Tuning an antibody against the C. elegans protein R07B1.6

The starting design was an antibody Fv, a pair of heavy and light variable domains, with no settled predicted position on its target, the uncharacterized protein R07B1.6 from Caenorhabditis elegans.

Target: MHLFFAHILAVSIVVRITDSCAATSGTTTTTIAPTTCTTCTTDLIGIVTGNDGDMTPTSAITADANGCSVITYTCERTPVVATDVVLITFYSDSQNPTDVGTENGVGTANVVMNCVNGQWVKEGIVINDVECQIIT

Starting design: VH: QITLKESGPTLVKPTQTLTLTCTVSGFSLTRHSVNWIRQPPGKALEWLGVIHNNDFKNYNAAFMSRLTITKDNSKNQVVLTMNNMDPVDTATYYCARRPDGKANFYFAYWGQGTLVTVSS VL: DIQMTQSPSSLSASVGDRVTITCKASQDISKFLAWYQQKPGKAPKLLIYDASNRYTGVPDRFSGSGYGTDFTFTISSLQPEDIATYFCQQDLQLPYTFGQGTKLEIK

The two are predicted to dock like this:
């Protein structure tokens, strides 16, 4: 069931060079309808733990100029310690961490992601997990 | 069971280089930092430095010119190297680890310590 | 560096007594203070973190309080096994620094 759904989506993307459904471009609609860019929730992002210095980041969802959701994760001690080296790492798949990006800061670090087609996206990559780490 | 154990020479002559090895068990150096801390006889503990899970290092500025911390994740070993030893460096040397799930630099797990005497 | 100064430097008390040790930081360290117990010839043992939180497995008779520069560690009813040196540590900033310790003896 789950595999069938995922397989269909992947196949459609691959096949597209010809007609059968490729079609599809009959779609006159945008791939980003307002509701698909406003449906993202914090539940879509897992919080990675287990490494030394890991803590739970705070999050806030806001809207951009087009009304689409933006999430900001903030990694910092409470109260903020201005000398901390802070890392916030974002993962496409925390079970396979090869698609890893990191933002760093002193005292605090942030990562910002956009809601696209019901998923949180950064730099064209779907992000499913974040890790907040205090390294002093 | 989490353990740390220091090993190396117990007697070093002035000007020589000290090398101590911290062997860890029950946790991975790819996930946890290890700190070196020393205690001169009858005096306060002194934090020397840390090597983090991601290879970041921080050193106490007072020792930074002669202190190096390295590790081998596959051997579960963290190595302290301190150059130009002096009799004032006589101390018990500990390796230590932070508690699980805390963002603080408090040390919940300690090795038993090794006394290093620096004497001619 | 942040200086940590403890009082008293030594103290003698009877089993069952309430024991209080103080630690003063040379600057505001918020809640970023730990307390340790160290018995002769042994490694330190973490008792209290974030000024007032008891670490796992630490008996209820050990407690801590304070914020900013002035901190207090208390043993509510002294036990024979509590003979040790007790010291504080700040983790606000590098280098992490420790108090000189308070040696506790039992009469």
């Amino acid at each position: 069931m789950h595999l069938f759904f995922a397989h269909i989506l992947a196949v459609s993307i691959v096949v597209r060079i010809t007609d059968s459904c490729a079609a599809t471009s009959g779609t006159t609609t945008t791939t980003i309808a307002p509701t698909t860019c406003t449906t993202c929730t914090t539940d879509l992002i897992g919080i990675v733990t287990g490494n030394d210095g890991d803590m739970t980041p705070t999050s806030a969802i806001t809207a951009d100029a087009n009304g689409c959701s933006v999430i900001t994760y903030t990694c910092e001690r409470t109260p903020v310690v201005a000398t901390d080296v802070v890392l916030i790492t974002f993962y496409s798949d925390s079970q396979n961490p090869t698609d890893v990006g990191t933002e760093n800061g002193v005292g605090t670090a942030n990562v910002v992601m956009n809601c696209v087609n019901g998923q949180w996206v950064k730099e064209g990559i779907v992000i499913n997990d974040v890790e907040c780490q205090i390294i002093t | 069971q989490i353990t740390l154990k220091e090993s190396g020479p117990t007697l070093v002559k002035p000007t020589q280089t000290l090398t101590l090895t911290c062997t860890v068990s029950g946790f991975s150096l790819t996930r946890h930092s290890v700190n070196w801390i020393r205690q001169p006889p009858g005096k306060a503990l002194e934090w020397l430095g840390v090597i983090h899970n991601n290879d970041f290092k921080n050193y106490n500025a007072a020792f930074m010119s002669r202190l190096t911390i390295t590790k081998d994740n596959s051997k579960n070993q963290v190595v302290l190297t301190m150059n130009n030893m002096d009799p004032v460096d006589t101390a018990t040397y500990y390796c230590a680890r932070r508690p699980d799930g805390k963002a603080n630099f408090y040390f919940a797990y300690w090795g038993q310590g090794t006394l290093v005497t620096v004497s001619s | 560096d942040i200086q940590m100064t403890q009082s008293p430097s030594s103290l003698s008390a009877s089993v069952g007594d309430r024991v209080t040790i103080t630690c003063k930081a040379s600057q505001d360290i918020s809640k970023f203070l730990a307390w340790y117990q160290q018995k002769p010839g042994k490694a330190p043992k973490l008792l209290i973190y974030d000024a007032s939180n008891r670490y796992t497995g630490v008996p209820d008779r050990f407690s801590g309080s304070g914020y900013g520069t002035d901190f207090t560690f208390t043993i509510s009813s002294l036990q024979p096994e509590d003979i040790a040196t007790y010291f504080c540590q700040q983790d606000l900033q590098l280098p992490y620094t420790f108090g000189q310790g308070t040696k506790l003896e039992i009469k």

Every structure and outcome here was computed rather than measured, by comparing how predicted interfaces scored. Each step mutated the current lead, the best design up to that point. Residues are numbered sequentially along each chain, not by an antibody scheme.

The first step put glutamate in place of heavy Arg98 and tryptophan in place of light Tyr96, each in its chain's third binding loop. Neither old residue had contacts that could be trusted. The pair came out behind in the prediction and was dropped. The pose stayed uncertain, leaving no structural explanation.

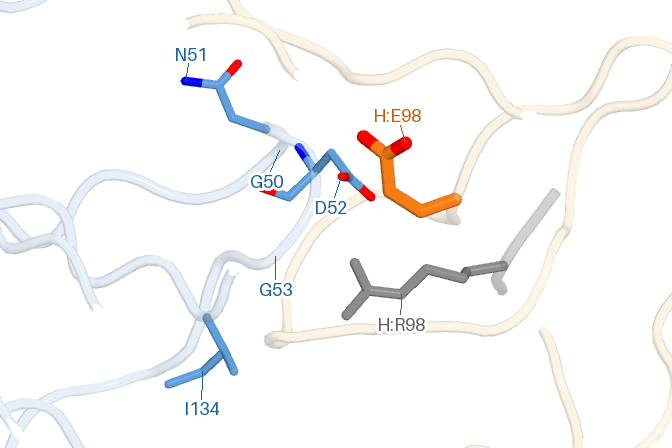
Glutamate (orange) in place of heavy Arg98 (gray), with target Gly50, Asn51, Asp52, Gly53 and Ile134 in blue. These views use one predicted model apiece and draw its polar contacts as dashes; the description keeps to bonds found in a majority of the models.

Next came arginine in place of heavy Asn54, a CDR-H2 residue with no reliable partner. This was a predicted gain and became the current lead. The antibody now took a defined position, with Arg54 lying against target Leu87 and hydrogen bonding to target Gln133. Its longer reach may have supplied a foothold.

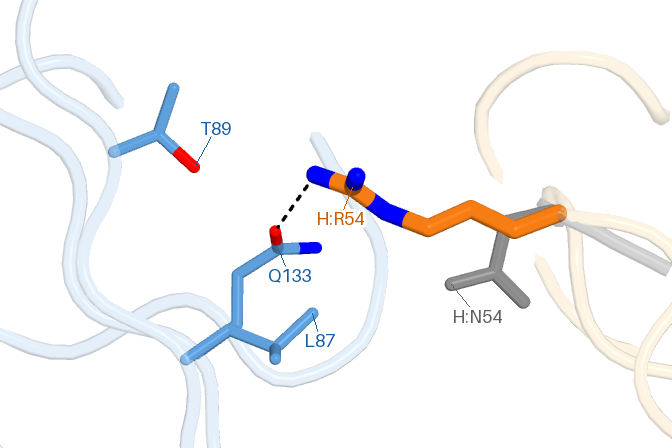
Arginine in place of heavy Asn54 near target Leu87, Thr89 and Gln133, with the old binder overlaid on the new pose.

The third step put tyrosine in place of heavy Asn53, which grazed target Asn51, Asp52 and Gln133, and proline in place of heavy Ala103, which rested on target Met55, Arg77 and Ile134. Tyrosine also replaced light Lys31, which hydrogen bonded to the backbone of target Thr78. The prediction was about level, so the lead stayed. Tyr53 met Asp52 and bonded to Gln133, while the other two kept their predecessors' contacts. Heavy Arg54 lost its own bond to Gln133, suggesting a trade.

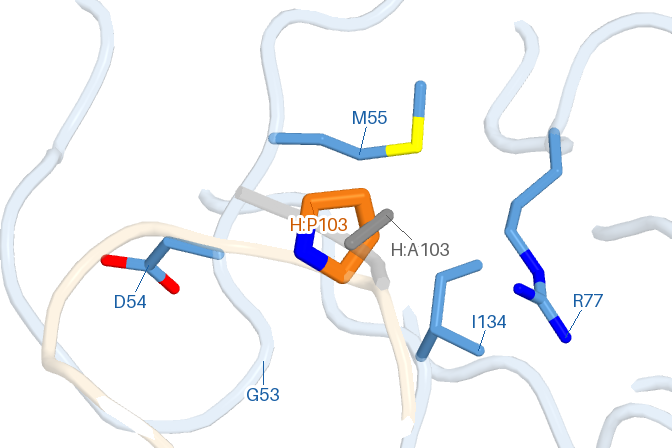
Proline in place of heavy Ala103, beside target Met55, Arg77 and Ile134.

On the heavy chain, glutamine then went in place of Phe56, phenylalanine in place of Asn58 and asparagine in place of Arg98. Phe56 had no consistent contact, Asn58 hydrogen bonded to target Thr136, and Arg98 made a salt bridge with target Asp52 and a hydrogen bond to the backbone of target Ile134. A large predicted loss followed, and the pose became uncertain. Losing the arginine's links is a plausible cause, though this step did not isolate it.

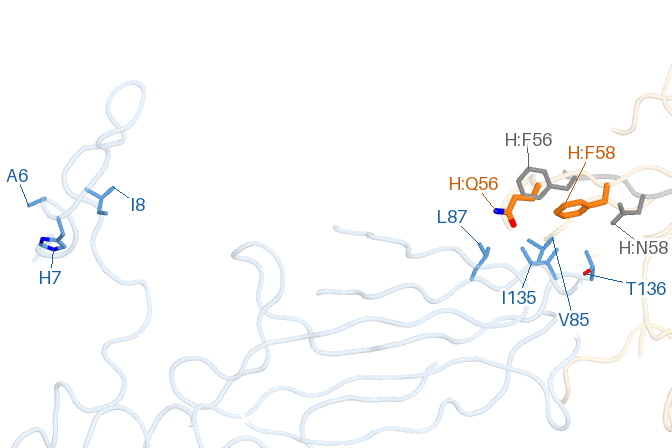
Phenylalanine in place of heavy Asn58 and glutamine in place of heavy Phe56, near target Val85, Leu87, Ile135 and Thr136.

Glycine in place of heavy Asp100 changed a CDR-H3 residue with no lasting hold on the target. It came out far behind in the prediction, with no dependable docking. Contacts do not explain this, but glycine may have loosened the loop.

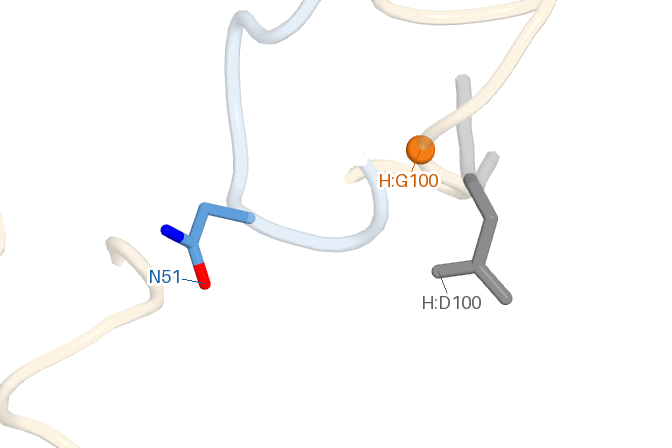
Glycine in place of heavy Asp100, with target Asn51.

The sixth step paired isoleucine in place of heavy Phe56, which lacked a steady partner, with valine in place of light Phe32, which lay against target Arg77, Pro79 and Val81. The predicted loss was large, and the complex no longer had a clear arrangement. Valine may be too small to cover that patch, although either mutation could be responsible.

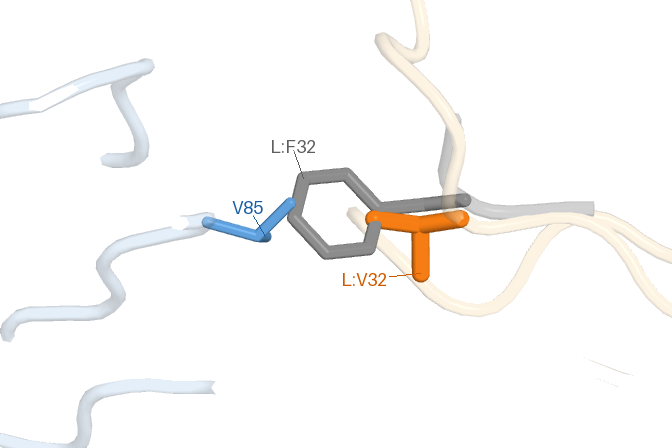
Valine in place of light Phe32 near target Val85, with the old binder overlaid on the new pose.

Three heavy mutations followed: glutamine in place of Arg54, tyrosine in place of Lys57 and glutamate in place of Phe105. Arg54 held target Leu87 and Gln133, Lys57 had no regular contact, and Phe105 nestled against target Arg77 and the terminal Ile134, Ile135 and Thr136. This variant fell far behind in the prediction and could not be placed reliably. Charge beside the isoleucines and removal of the arginine are both reasonable suspects.

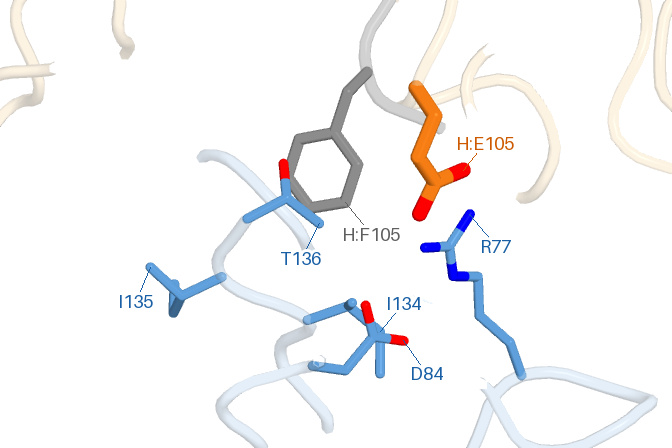
Glutamate in place of heavy Phe105, with target Arg77, Asp84 and Ile134 through Thr136.

The eighth step put asparagine back in place of heavy Arg54, the partner of target Leu87 and Gln133, and prolines in place of heavy Lys102 and Ala103. Lys102 skimmed target Gly53 and Asp54, while Ala103 sat on target Met55, Arg77 and Ile134. The result was a large predicted loss and an unresolved pose. The lead probably still depended on Arg54, though adjacent prolines could also have distorted CDR-H3.

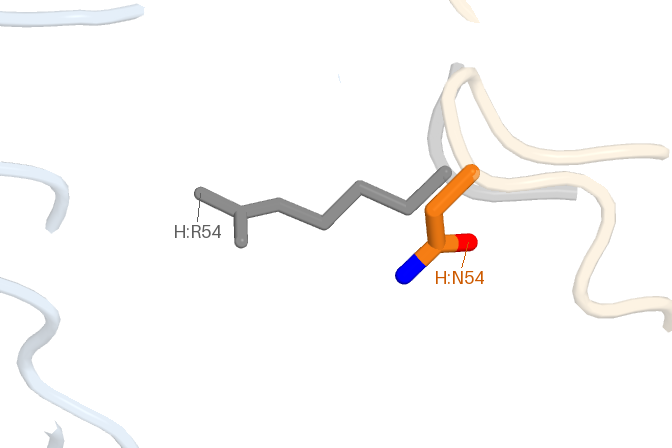
Asparagine in place of heavy Arg54, with the old binder overlaid on the new pose.

Alanine in place of heavy Arg98 was tried alone, removing the side chain that linked target Asp52 and Ile134. It came out far behind in the prediction, without a trustworthy pose. This lead evidently needed more there than a methyl group, whether charge or bulk.

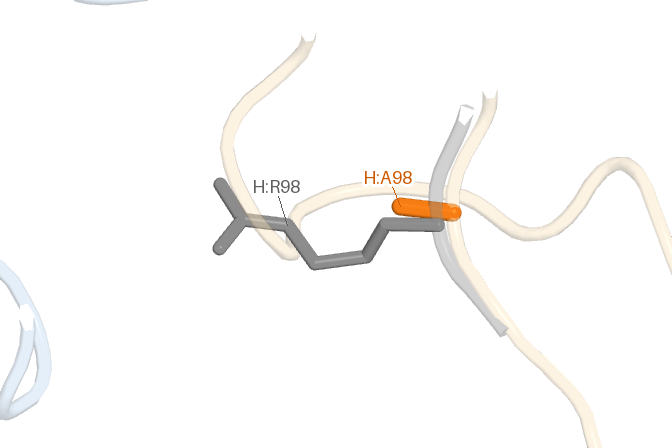
Alanine in place of heavy Arg98, with the old binder overlaid on the new pose.

The tenth step put serine in place of Arg31, arginine in place of His32 and histidine in place of Lys102, all heavy. Arg31 touched target Gly50 and bonded backbone to backbone with target Asp52, His32 bonded to the Gly50 backbone, and Lys102 brushed target Gly53 and Asp54. The prediction hardly moved, and the lead was kept. Both CDR-H1 hydrogen bonds survived, Arg32 also leaned on Asp52, and His102 stayed peripheral. A bond between backbones needs no particular side chain, which may explain the tolerance at heavy position 31.

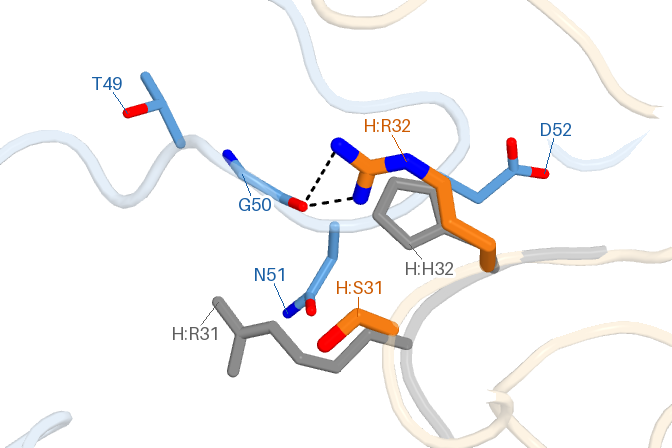
Serine in place of heavy Arg31 and arginine in place of heavy His32, beside target Thr49 through Asp52.

Alanine then went in place of heavy Gly101, which only just reached target Asp54. This was a predicted loss. Alanine made the same faint contact, while heavy Ala103 came away from target Arg77. The loop may need a backbone shape that glycine adopts more easily.

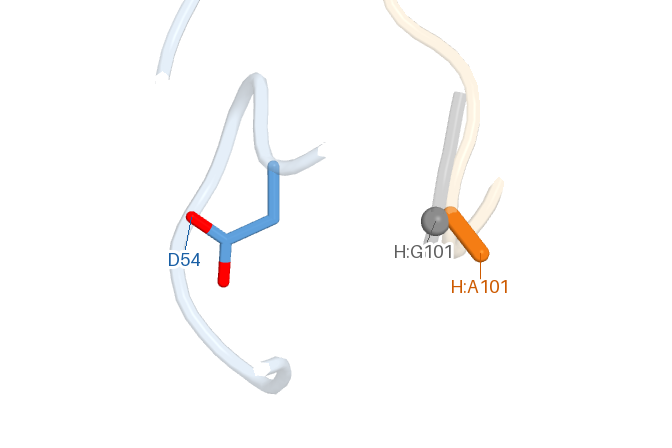
Alanine in place of heavy Gly101, beside target Asp54.

The twelfth step put asparagine in place of heavy Phe56, phenylalanine in place of heavy Asn58 and proline in place of heavy Ala103. Phe56 had no stable partner, Asn58 bonded to target Thr136, and Ala103 met target Met55, Arg77 and Ile134. The set finished roughly even in the prediction and was not kept. Phe58 covered target Val85, Ile135 and Thr136, Pro103 retained alanine's contacts, and Asn56 grazed Ile135. Lost packing elsewhere, including heavy Arg54 on target Leu87, may have offset the new contacts.

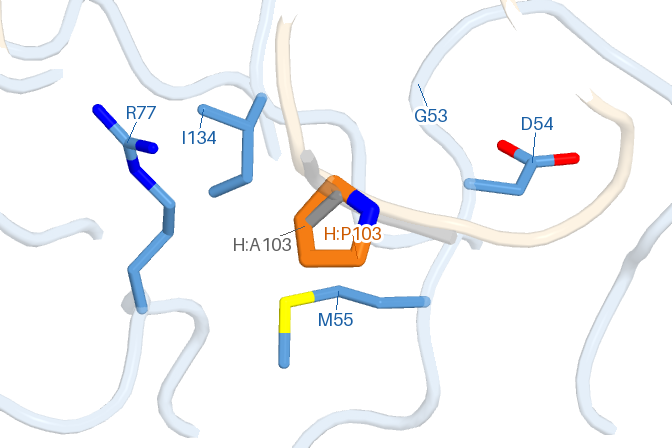
Proline in place of heavy Ala103, with target Gly53, Asp54, Met55, Arg77 and Ile134.

Phenylalanine in place of heavy Asn58 and proline in place of heavy Ala103 were tried again from the same contacts, now with leucine in place of heavy Arg98, the salt bridge partner of target Asp52. The trio came out ahead in the prediction and became the current lead. Phe58 lay on target Ile135 and Thr136, and Pro103 on target Gly53, Met55 and Ile134. Leu98 scarcely reached Asp52, which gained a hydrogen bond from heavy His32. The salt bridge was thus dispensable in this setting. Leucine may supply nonpolar bulk that alanine, asparagine and glutamate lacked, but the gain belongs to the three mutations together.

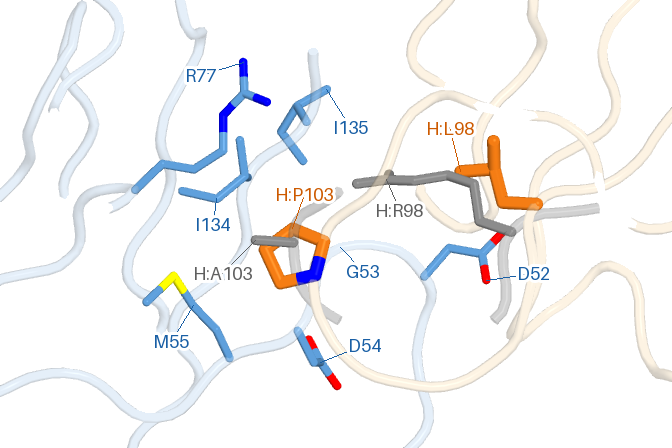
Proline in place of heavy Ala103 and leucine in place of heavy Arg98, near target Asp52, Met55, Arg77 and Ile134.

The fourteenth step put tyrosine in place of heavy Asn53, glycine in place of heavy Lys102 and tyrosine in place of light Lys31. All had only glancing contacts: Asn53 with target Asn51, Asp52 and Gln133, Lys102 with target Asp54, and Lys31 with target Thr78 and Pro79. A predicted gain made this the current lead. Tyr53 pressed against Asn51 and Asp52 and bonded to Gln133, Tyr31 bonded to the Thr78 backbone and covered Pro79, and Gly102 remained marginal. Heavy Pro103 and light Phe32 also settled onto target Arg77. Added packing and flexibility beside the proline may both have contributed.

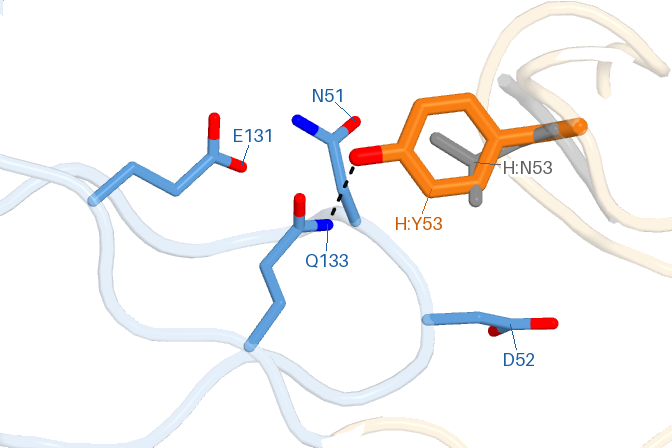
Tyrosine in place of heavy Asn53, with target Asn51, Asp52, Glu131 and Gln133.

Tryptophan in place of light Tyr96 removed a residue that hydrogen bonded to the backbone of target Thr136. The prediction was essentially unchanged, so tyrosine stayed. Tryptophan rested against Thr136 instead, apparently exchanging a polar link for packing of similar worth.

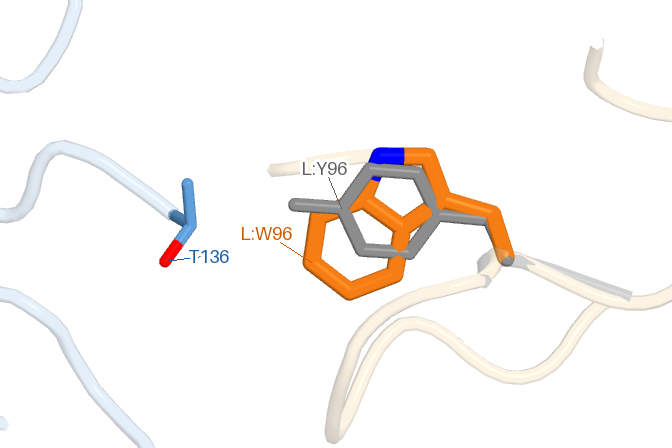
Tryptophan in place of light Tyr96, beside target Thr136.

That mutation of light Tyr96, the partner of target Thr136, was then combined with aspartate in place of light Tyr31, which engaged target Thr78 and Pro79. The pair came out behind in the prediction. Trp96 again lay on Thr136, but Asp31 found no steady contact. Since tryptophan alone had been neutral, the short, charged aspartate was the likely cause.

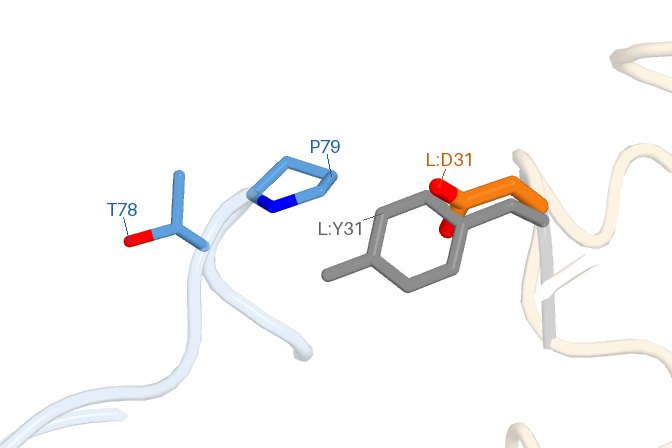
Aspartate in place of light Tyr31, with target Thr78 and Pro79.

The seventeenth step restored asparagine in place of both heavy Tyr53 and heavy Arg54. Tyr53 had contacted target Asn51, Asp52 and Gln133. Arg54 by now touched target Leu87, hydrogen bonded to target Thr89 and Gln133, and formed a salt bridge with target Glu131. The double reversal was a predicted gain and became the current lead. Both asparagines bonded to Gln133, and Asn53 touched Asn51. Heavy Ser33 and Leu98 gained contacts with Asp52, and heavy His52 bonded to the backbone of target Ile135. With the rest of the interface remodelled, smaller side chains may have let the loops sit closer.

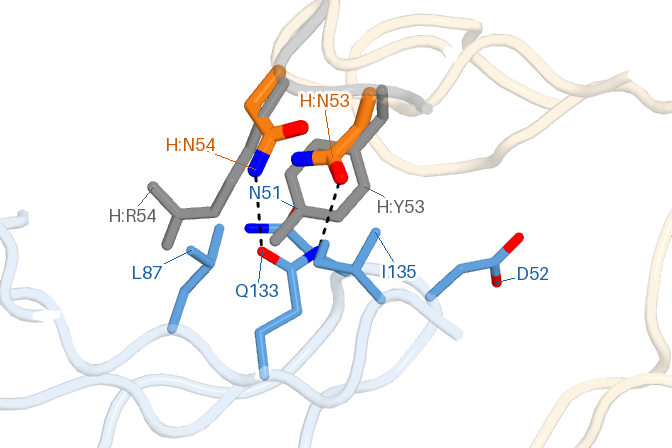
Asparagines in place of heavy Tyr53 and Arg54 near target Asn51, Asp52, Leu87 and Gln133, with the old binder overlaid on the new pose.

Serine then went in place of heavy Asn53, leucine in place of heavy Phe58 and aspartate in place of light Tyr31. Asn53 had engaged target Asn51 and Gln133, Phe58 had covered target Val85, Ile135 and Thr136, and Tyr31 had bonded to the backbone of target Thr78. The predicted loss was large. Ser53 hardly reached its neighbours, Leu58 picked up target Ile8 but missed Ile135, and Asp31 again had no lasting contact. Shortening all three side chains probably loosened several parts of the interface at once.

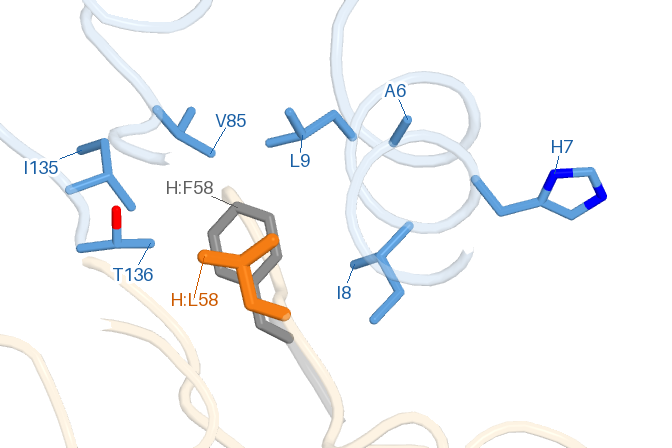
Leucine in place of heavy Phe58, with target Ile8, Val85, Ile135 and Thr136.

The best design overall came from the seventeenth step: VH: QITLKESGPTLVKPTQTLTLTCTVSGFSLTRHSVNWIRQPPGKALEWLGVIHNNDFKFYNAAFMSRLTITKDNSKNQVVLTMNNMDPVDTATYYCARLPDGGPNFYFAYWGQGTLVTVSS VL: DIQMTQSPSSLSASVGDRVTITCKASQDISYFLAWYQQKPGKAPKLLIYDASNRYTGVPDRFSGSGYGTDFTFTISSLQPEDIATYFCQQDLQLPYTFGQGTKLEIK

It differed from the start by heavy Phe58, Leu98, Gly102 and Pro103, and light Tyr31. It came out far ahead of the starting design in the prediction, with a moderately confident interface.

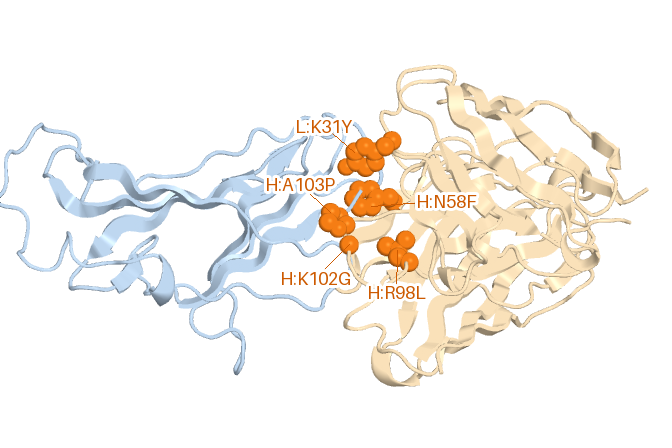
The whole final complex, with the target in pale blue, the binder in pale orange and side chains that differ from the start as orange spheres.

The predictions favored a binder that surrounded the target's tail, Ile134 through Thr136, with nonpolar side chains: heavy Phe58, Pro103 and Phe105, and light Leu94. Heavy His52 and light Tyr96 added hydrogen bonds to the tail's backbone, though tryptophan served about as well as that tyrosine. Target Asn51 and Asp52 took hydrogen bonds from heavy residues 31 to 33, backed by a sizeable side chain at heavy 98 that did not have to be charged. Target Gln133 suited compact amides at heavy 53 and 54 once the other mutations were present, although arginine at 54 had helped earlier. The target loop from Arg77 to Val81 suited aromatic rings at light 31 and 32.

The predictions went against alanine at heavy 98, aspartate at light 31, and combinations that put charge at heavy 105 or shrank light Phe32. They also favored leaving heavy Asp100 and Gly101 alone, since those residues seemed to support CDR-H3 despite having little contact with the target.